Student: The target is an Actinomycetota protein annotated as polyketide cyclase / dehydrase and lipid transport.

Target sequence: MAWYDLQTAFTLDAPSERVFAVLVEPYDFLAGWDRVSDVEQLVAGDVDGVGAVHRGTVRAALPYTLTWQMTTVRAEWPCLLEWEARGDLEGHGLWRMWDDGEQTAIRFRWQVRTTPAWMNLLAPIGRPVLRWSHDRAMSAGACALADYLGASVSDVSAW

Starting binder: DDLFQFDPDTTAAEVVERFRRFLRIPEFQEAVRNSPGGEKFFAKLERLAEENPDMSADEFLARGLELADEIFFNN

In silico complex, binder last:
């Protein structure tokens, strides 16, 4: 199995409370984003959103799709949110948000392994390309999130 | 649009053809150039599919992972 540890950072001119609210209850955002299909909430979370399970199919920048579900396993309003992934990707995603009163700096860390046999077959050769495809998807996601919030996105980077 | 959605009827030959299409993407052509054994590996995958025309995609992928282990971890 191929392991990936991927980070994305970006800045939104929106309060961290608004960013967190979308990420903790993401159905309406995901259902409206053209890179995601078949979005479904499988389990509702508690009052803090913990235990919520969402599933969707994400269209990559390259001609493939991935379907996985994400469980909210930790939520610290309004600055930290952790997801556990199962399906085509398995692992953890961690959102951190820093609000300076005018903008929110956001960092997402994605530590996952791939489960599709074809991805693991190509991994010895294709890891840089699959990383590139992920970075493209996260950049598009940052823009989509900004649009959903009526905000501007800046300083998009990935490593 | 998704090269890697395989149904129960998908054969090893079709999987190999989808890999060829995927590898023609410029980003992957550079990765193949920078990966020792990549051409040898895909030649072996093609031969596996040719020798086993009724092999399912699932079996082909499982056997392909064994070949990848031999080529990339024994070199």
């Amino acid at each position: 199995m191929a392991w990936y540890d991927l980070q994305t950072a970006f800045t939104l001119d929106a309060p961290s409370e608004r960013v967190f609210a979308v990420l903790v209850e993401p159905y309406d955002f995901l259902a409206g984003w053209d890179r995601v299909s078949d979005v479904e909430q499988l389990v509702a979370g508690d009052v803090d959103g913990v235990g919520a399970v969402h599933r969707g199919t994400v269209r990559a920048a390259l001609p493939y799709t991935l379907t996985w579900q994400m469980t909210t396993v930790r939520a610290e309003w309004p600055c930290l949110l952790e997801w556990e992934a199962r399906g085509d990707l398995e692992g953890h995603g961690l959102w951190r948000m820093w609000d300076d009163g005018e903008q929110t700096a956001i960092r997402f860390r994605w530590q996952v392994r791939t489960t599709p046999a074809w991805m693991n077959l190509l991994a010895p050769i294709g890891r840089p390309v699959l990383r590139w495809s992920h970075d493209r998807a996260m950049s598009a996601g940052a823009c989509a999130l900004a649009d959903y919030l009526g905000a501007s996105v800046s300083d998009v980077s990935a490593w | 649009d998704d090269l890697f959605q395989f149904d129960p009827d998908t054969t090893a030959a079709e999987v190999v053809e989808r890999f060829r299409r995927f590898l023609r993407i410029p980003e992957f052509q550079e990765a193949v150039r920078n990966s020792p054994g990549g051409e040898k590996f895909f030649a072996k995958l093609e031969r596996l599919a040719e020798e086993n025309p009724d092999m399912s995609a699932d079996e082909f992928l499982a056997r392909g992972l064994e070949l990848a282990d031999e080529i990339f971890f024994n070199n």

All structures and binding changes here are computed predictions, with no measurement to confirm them.

The first step gives the binder valine in place of Ile25, isoleucine in place of Ser35 and glutamine in place of Ala68. How does it fare?

Tutor: It underperforms the starting design in silico. Originally, Ile25 rests against the target's Leu62 and Pro63, Ser35 meets its Ile125, and Ala68 grazes its Leu121. The variant has no reliable pose to explain the setback, and the starting design remains the baseline.

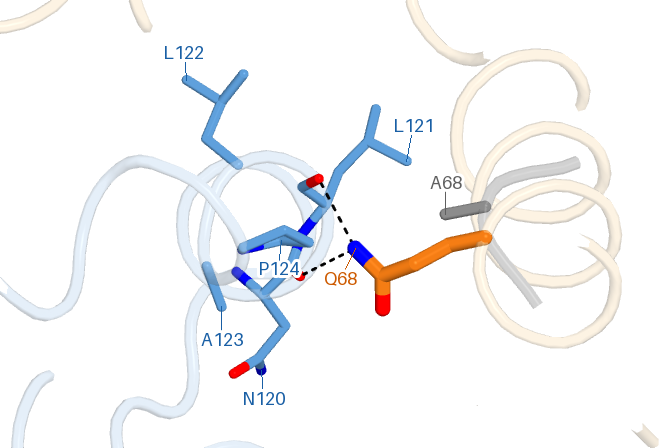
Glutamine in place of Ala68 near target residues Asn120 to Pro124, with the old side chain gray, the new one orange and the target blue. Throughout, dashed lines are the polar contacts of just the one model drawn; the description keeps to bonds found in a majority of the models.

Student: What about glutamate in place of Gln5 and tyrosine in place of Leu61?

Tutor: The pair is predicted to diminish binding and is dropped. Gln5 only brushes the target's Thr65, while Leu61 lies against its Ala117 and Trp118. The added charge or hydroxyl might be unwelcome, but the model cannot place this variant with confidence.

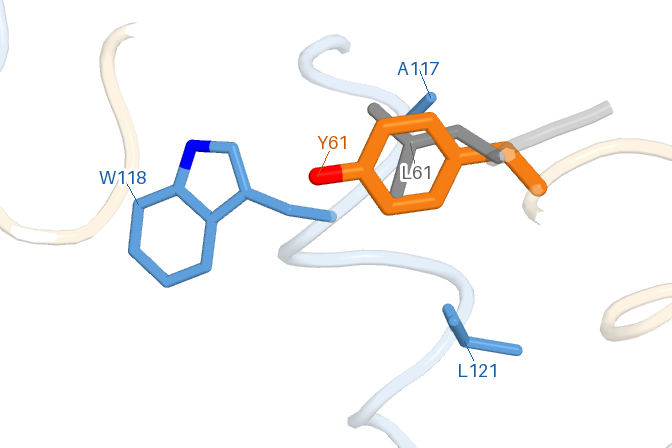
Tyrosine in place of Leu61, with target residues Ala117, Trp118 and Leu121.

Student: And tryptophan in place of Phe28, arginine in place of Gln29 and glutamine in place of Ala68?

Tutor: This variant outperforms the baseline in silico and replaces it. In the binder's second helix, Trp28 keeps phenylalanine's contacts with the target's Gly126 and Val129, and its larger ring also reaches Leu62 and Leu122. Gln68, in the fourth helix, hydrogen-bonds to the target's backbone at Asn120 and Leu121 and leans on Pro124. Position 29 has no lasting contact before or after. Wider nonpolar coverage and the hydrogen bonds may both contribute.

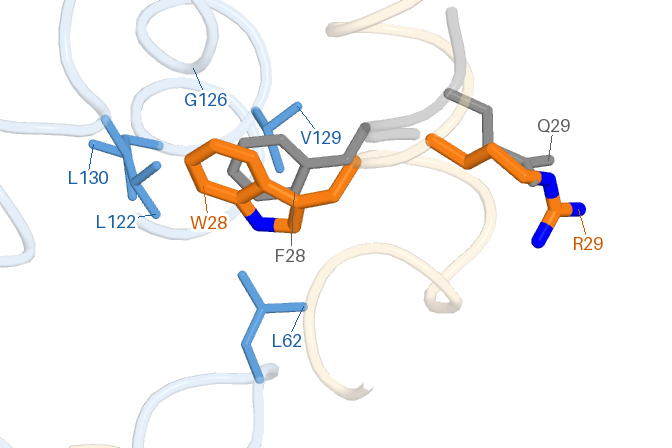
Tryptophan in place of Phe28 and arginine in place of Gln29, with target residues Leu62, Leu122, Gly126 and Val129.

Student: What does leucine in place of Phe19 do?

Tutor: It is predicted to be tolerated, with no gain, so Phe19 stays. From the first helix, the ring touches the target's Trp118 and Leu121. Leucine meets Leu122 instead, while the binder's Phe22 picks up Trp118 and its Leu61 loses Ala117. The nonpolar contacts seem mostly to be redistributed.

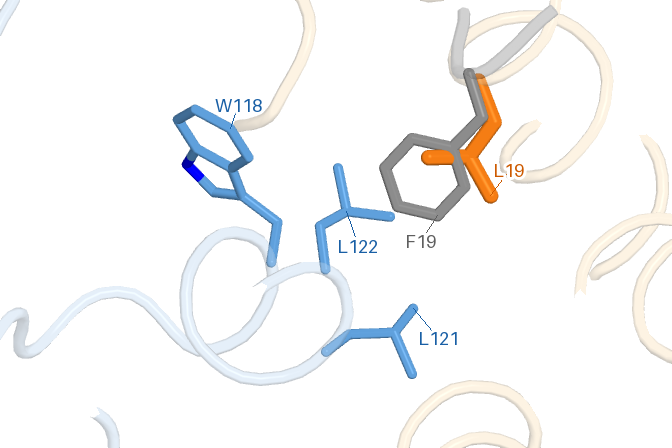
Leucine in place of Phe19, with target residues Trp118, Leu121 and Leu122.

Student: Next come serine in place of Phe22, phenylalanine in place of Trp28 and asparagine in place of Gly38.

Tutor: That combination is predicted to be severely damaging and is discarded. In the baseline, Phe22 and Trp28 both reach the target's Leu62 and Leu122, and Gly38 skims its Ile125. Shrinking two hydrophobic side chains plausibly strips away much of the packing, though no dependable pose confirms it.

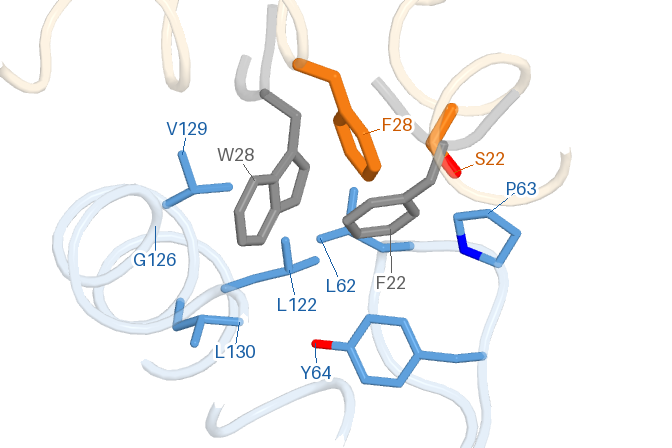
Phenylalanine in place of Trp28 and serine in place of Phe22, laid onto the earlier pose, with target residues including Leu62, Tyr64, Leu122 and Val129.

Student: How about isoleucine in place of Leu3?

Tutor: The predicted effect is neutral, and the baseline stands. In the binder's opening loop, Leu3 rests on the target's Pro63, whereas Ile3 makes a backbone-to-backbone hydrogen bond with it. Such a bond needs no particular side chain, which may be why either isomer serves.

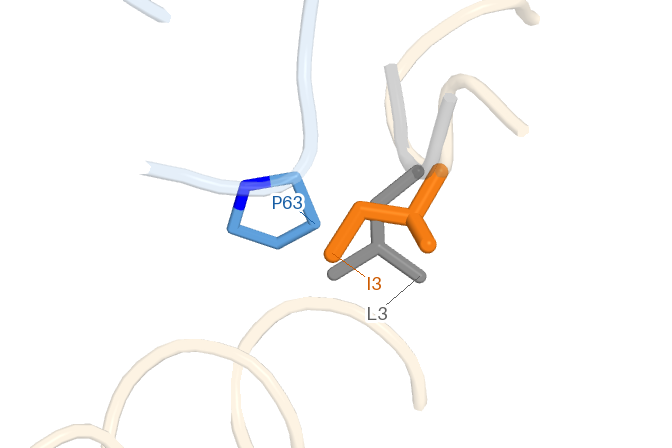
Isoleucine in place of Leu3, with target residue Pro63.

Student: And tyrosine in place of Asp1, leucine in place of Phe4 and leucine in place of Phe19?

Tutor: By the model, this is about as likely to bind as the baseline, so it is not kept. Position 1 stays at the fringe, near the target's Pro63. Leu4 retains the target's Trp118 but loses Tyr64, and Leu19 only grazes Leu121 and Leu122. The binder's Phe22 shifts from Pro63 to Trp118, and its Ile25 loses Leu62. The thinner contacts do not explain the unchanged outcome.

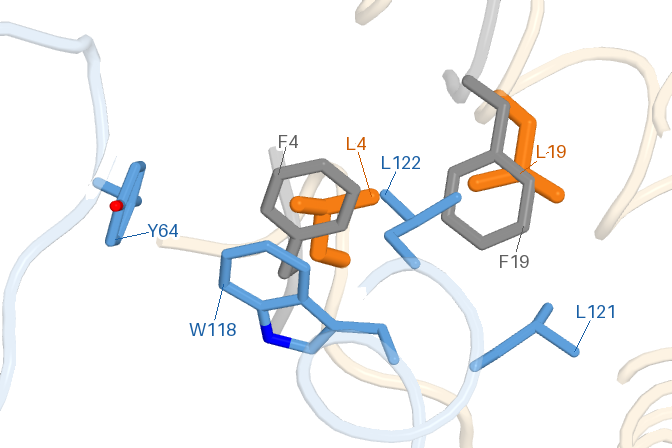
Leucine in place of both Phe19 and Phe4, with target residues Tyr64, Trp118, Leu121 and Leu122.

Student: What follows from phenylalanine in place of Leu61 and tyrosine in place of Phe73?

Tutor: Together they are predicted to boost binding, and they enter the baseline. Phe61 keeps the target's Ala117 and Trp118 and adds Leu121, while position 73 touches Pro124 with either ring. The binder's Phe6 and Phe22 gain Trp118, though its Ile25 and Ala31 lose contacts. Fuller packing around Trp118 is a reasonable explanation, but neither mutation is isolated. The earlier setback with Tyr61 could reflect its hydroxyl or the accompanying Glu5.

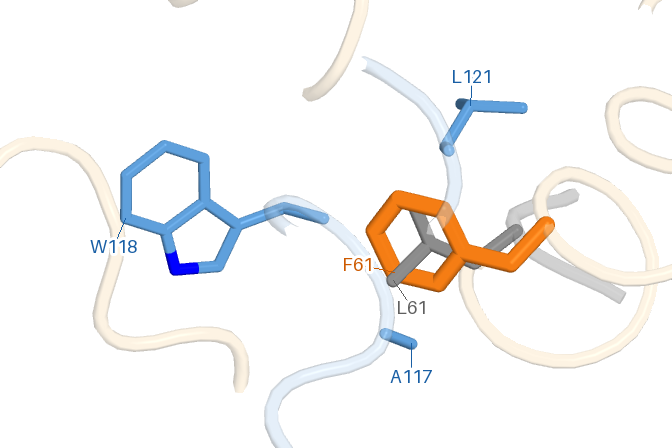
Phenylalanine in place of Leu61, with target residues Ala117, Trp118 and Leu121.

Student: What about phenylalanine in place of Asp2?

Tutor: Predicted binding is essentially unchanged, so Asp2 remains. Neither residue holds a steady contact with the target here, and the ring apparently finds nothing to cover. Elsewhere, the binder's Phe22 loses the target's Tyr64 at no evident cost.

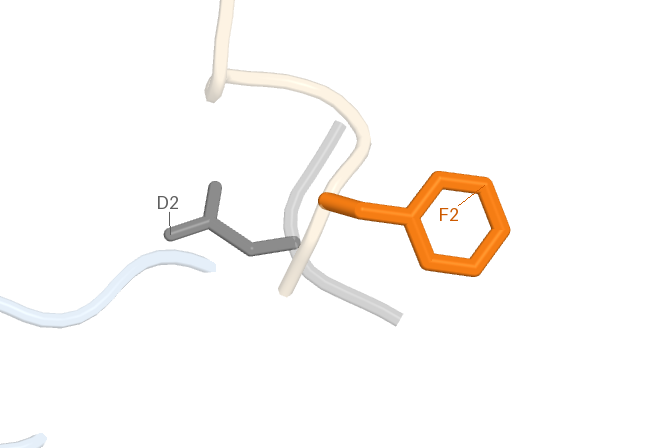
Phenylalanine in place of Asp2, with the old binder laid onto the new pose and no target residue close enough to draw.

Student: And histidine in place of Asp2, together with histidine in place of Phe19?

Tutor: The predicted effect is strongly negative, and both are dropped. Position 2 still has no stable partner. Phe19 lies against the target's Trp118, Leu121 and Leu122, but His19 holds none of them, and the binder's Phe41 loses Ile125. Since leucine is tolerated at 19, the likely problem is a polar ring in a greasy patch, although His2 cannot be cleared.

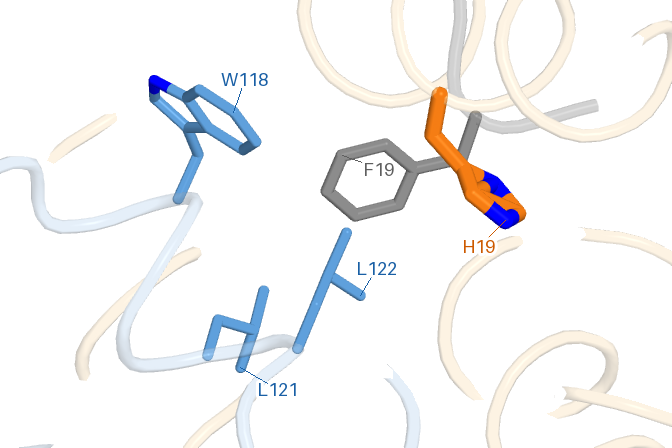
Histidine in place of Phe19, with target residues Trp118, Leu121 and Leu122.

Student: How do phenylalanine in place of Leu45 and glutamate in place of Phe60 fare?

Tutor: They leave the design far less likely to bind, by the model, and are not kept. Leu45, in the third helix, presses on the target's Leu121, which Phe60 just brushes. Crowding at 45 or a charge at 60 could upset that contact or the binder's own fold, but there is no trustworthy pose to check.

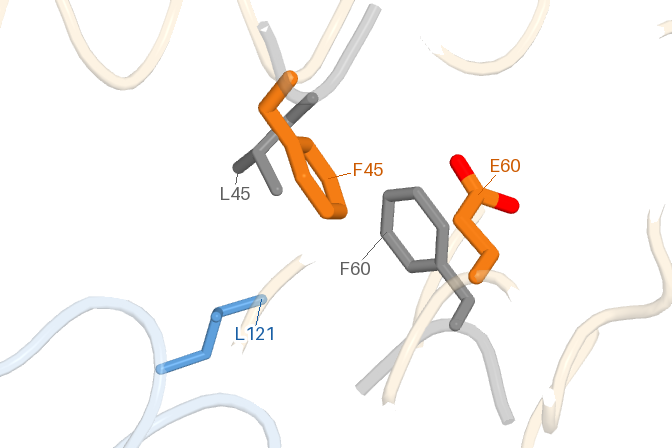
Phenylalanine in place of Leu45 and glutamate in place of Phe60, laid onto the earlier pose, with target residue Leu121.

Student: Then tyrosine in place of Asp2, leucine in place of Glu27 and tryptophan in place of Gly64?

Tutor: The trio underperforms badly in silico, so the baseline holds. Beforehand, Asp2 has no firm contact, Glu27 lies against the target's Trp132, and Gly64 sits just within reach of its Leu121. Tryptophan may not fit where glycine does, but the variant's placement is too uncertain to assign blame.

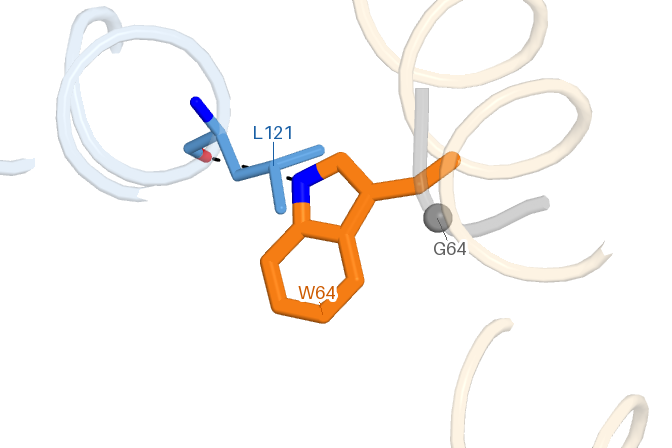
Tryptophan in place of Gly64, with target residue Leu121.

Student: What about glutamine in place of Phe22, lysine in place of Glu27 and leucine in place of Trp28?

Tutor: This set is predicted to be damaging and is left behind. Phe22 covers the target's Pro63, Tyr64 and Trp118, whereas Gln22 merely grazes Pro63. Leu28 keeps Leu62 but gives up Leu122, Gly126 and Val129. Lys27 still meets Trp132. The binder's Phe4 gains a backbone hydrogen bond to Trp118, while its Phe41 loses Ile125. The lost nonpolar coverage probably outweighs that bond.

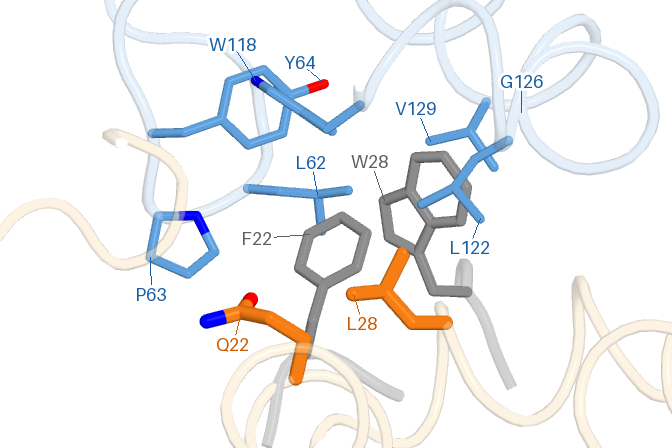
Leucine in place of Trp28 and glutamine in place of Phe22, with target residues including Leu62, Pro63, Trp118 and Val129.

Student: And leucine in place of Phe22, on its own?

Tutor: That mutation is predicted to be advantageous and joins the baseline. Leu22 gives up the ring's packing against the target's Pro63, Tyr64 and Trp118, only lightly touching Trp118 and Leu122. Contact with the target's Ile125 passes from the binder's Phe41 to its Ala31. These contacts do not explain the gain. Perhaps leucine fits more easily while staying nonpolar, unlike serine or glutamine.

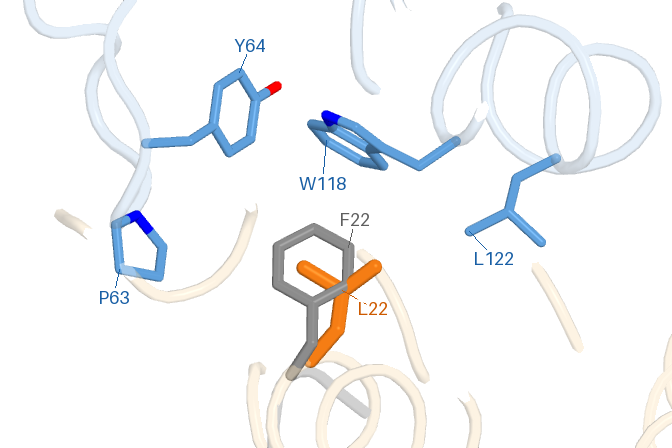
Leucine in place of Phe22, with target residues Pro63, Tyr64, Trp118 and Leu122.

Student: What does aspartate in place of Gly64 do?

Tutor: It is predicted to diminish binding sharply, so Gly64 stays. Glycine sits at the edge of the target's Leu121, and aspartate yields no credible pose. Considering the tryptophan variant too, I infer that there is little room here, and a charge beside leucine may add to the cost.

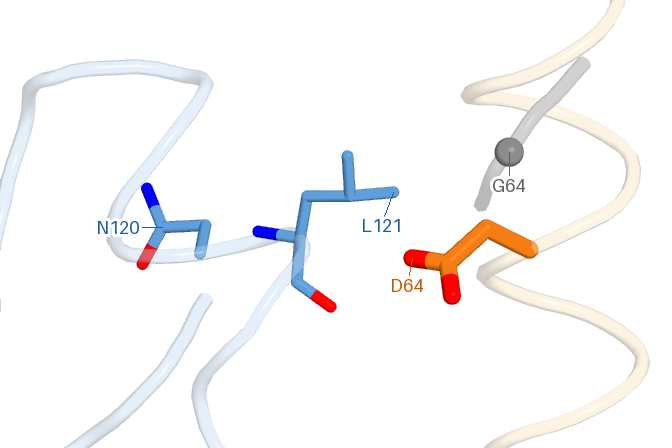
Aspartate in place of Gly64, with target residues Asn120 and Leu121.

Student: How about aspartate in place of Arg24, valine in place of Ile25 and isoleucine in place of Ser35?

Tutor: The predicted effect is positive, and this becomes the baseline. Position 24 has no steady contact either way. Val25 keeps the target's Leu62 but releases Pro63, and Ile35 skims Pro124, Ile125 and Pro128, where serine rested on Ile125. The binder's Trp28 and Phe41 gain Ile125, while its Phe42 and Phe72 lose it, and Phe42 also loses Leu122. This reshuffling gives no clear cause. Val25 and Ile35 also appear in the first step's setback, so their value may depend on the surrounding residues.

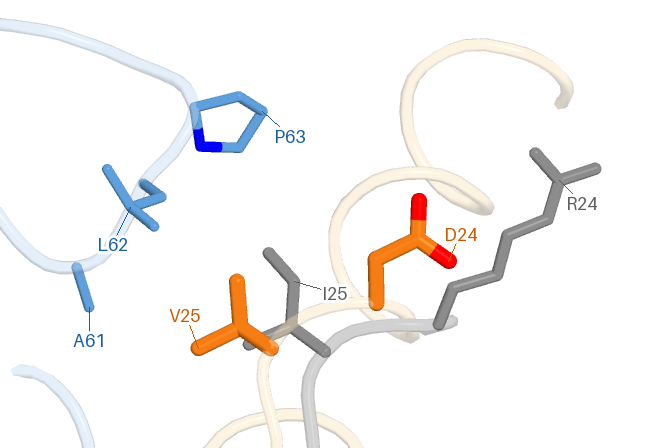
Valine in place of Ile25 and aspartate in place of Arg24, with target residues Ala61, Leu62 and Pro63.

Student: Which design comes out best overall?

Tutor: That last one, which far outperforms the start in silico and has a confidently modelled interface. It carries Leu22, Asp24, Val25, Trp28, Arg29, Ile35, Phe61, Gln68 and Tyr73.

Final binder: DDLFQFDPDTTAAEVVERFRRLLDVPEWREAVRNIPGGEKFFAKLERLAEENPDMSADEFFARGLELQDEIFYNN

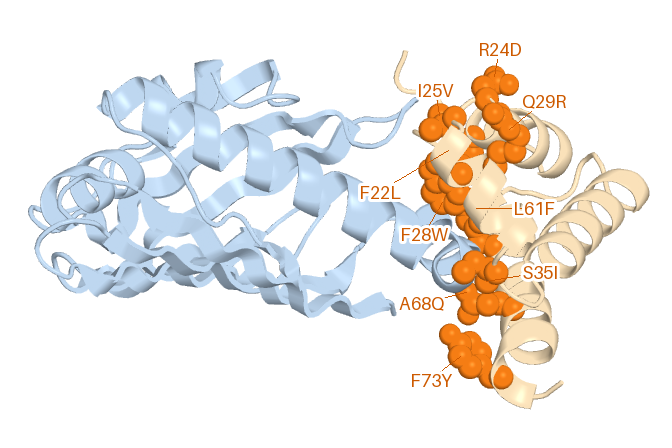
The whole final complex, with the target pale blue, the binder pale orange and the side chains that differ from the start as orange spheres.

Student: So what does this target want from a binder?

Tutor: The predictions favor broad nonpolar coverage of its helical stretch from Ala117 to Trp132 and its loop from Leu62 to Tyr64. In the final model, the binder's Phe4, Phe6, Phe19 and Phe61 surround the target's Trp118, and Phe19, Phe41, Leu45, Phe61 and Leu65 enclose its Leu121. Trp28 spans the target's Leu122 to Val129, and Leu22 and Val25 cover the loop. Among polar contacts, the binder's Gln68 hydrogen-bonds to the target's backbone, Asp1 forms a salt bridge with its Arg59, and Asp2 hydrogen-bonds to its Thr65, though positions 1 and 2 tolerate aromatic replacements.

The favored choices are phenylalanine or leucine at 19, leucine at 22 and glycine at 64, along with tryptophan at 28, phenylalanine at 61 and glutamine at 68, which each arrive with other mutations. The predictions argue most directly against aspartate at 64. On evidence from combined mutations, they also discourage polar residues at 19 or 22, a smaller side chain at 28, bulk at 64, and phenylalanine at 45 paired with glutamate at 60.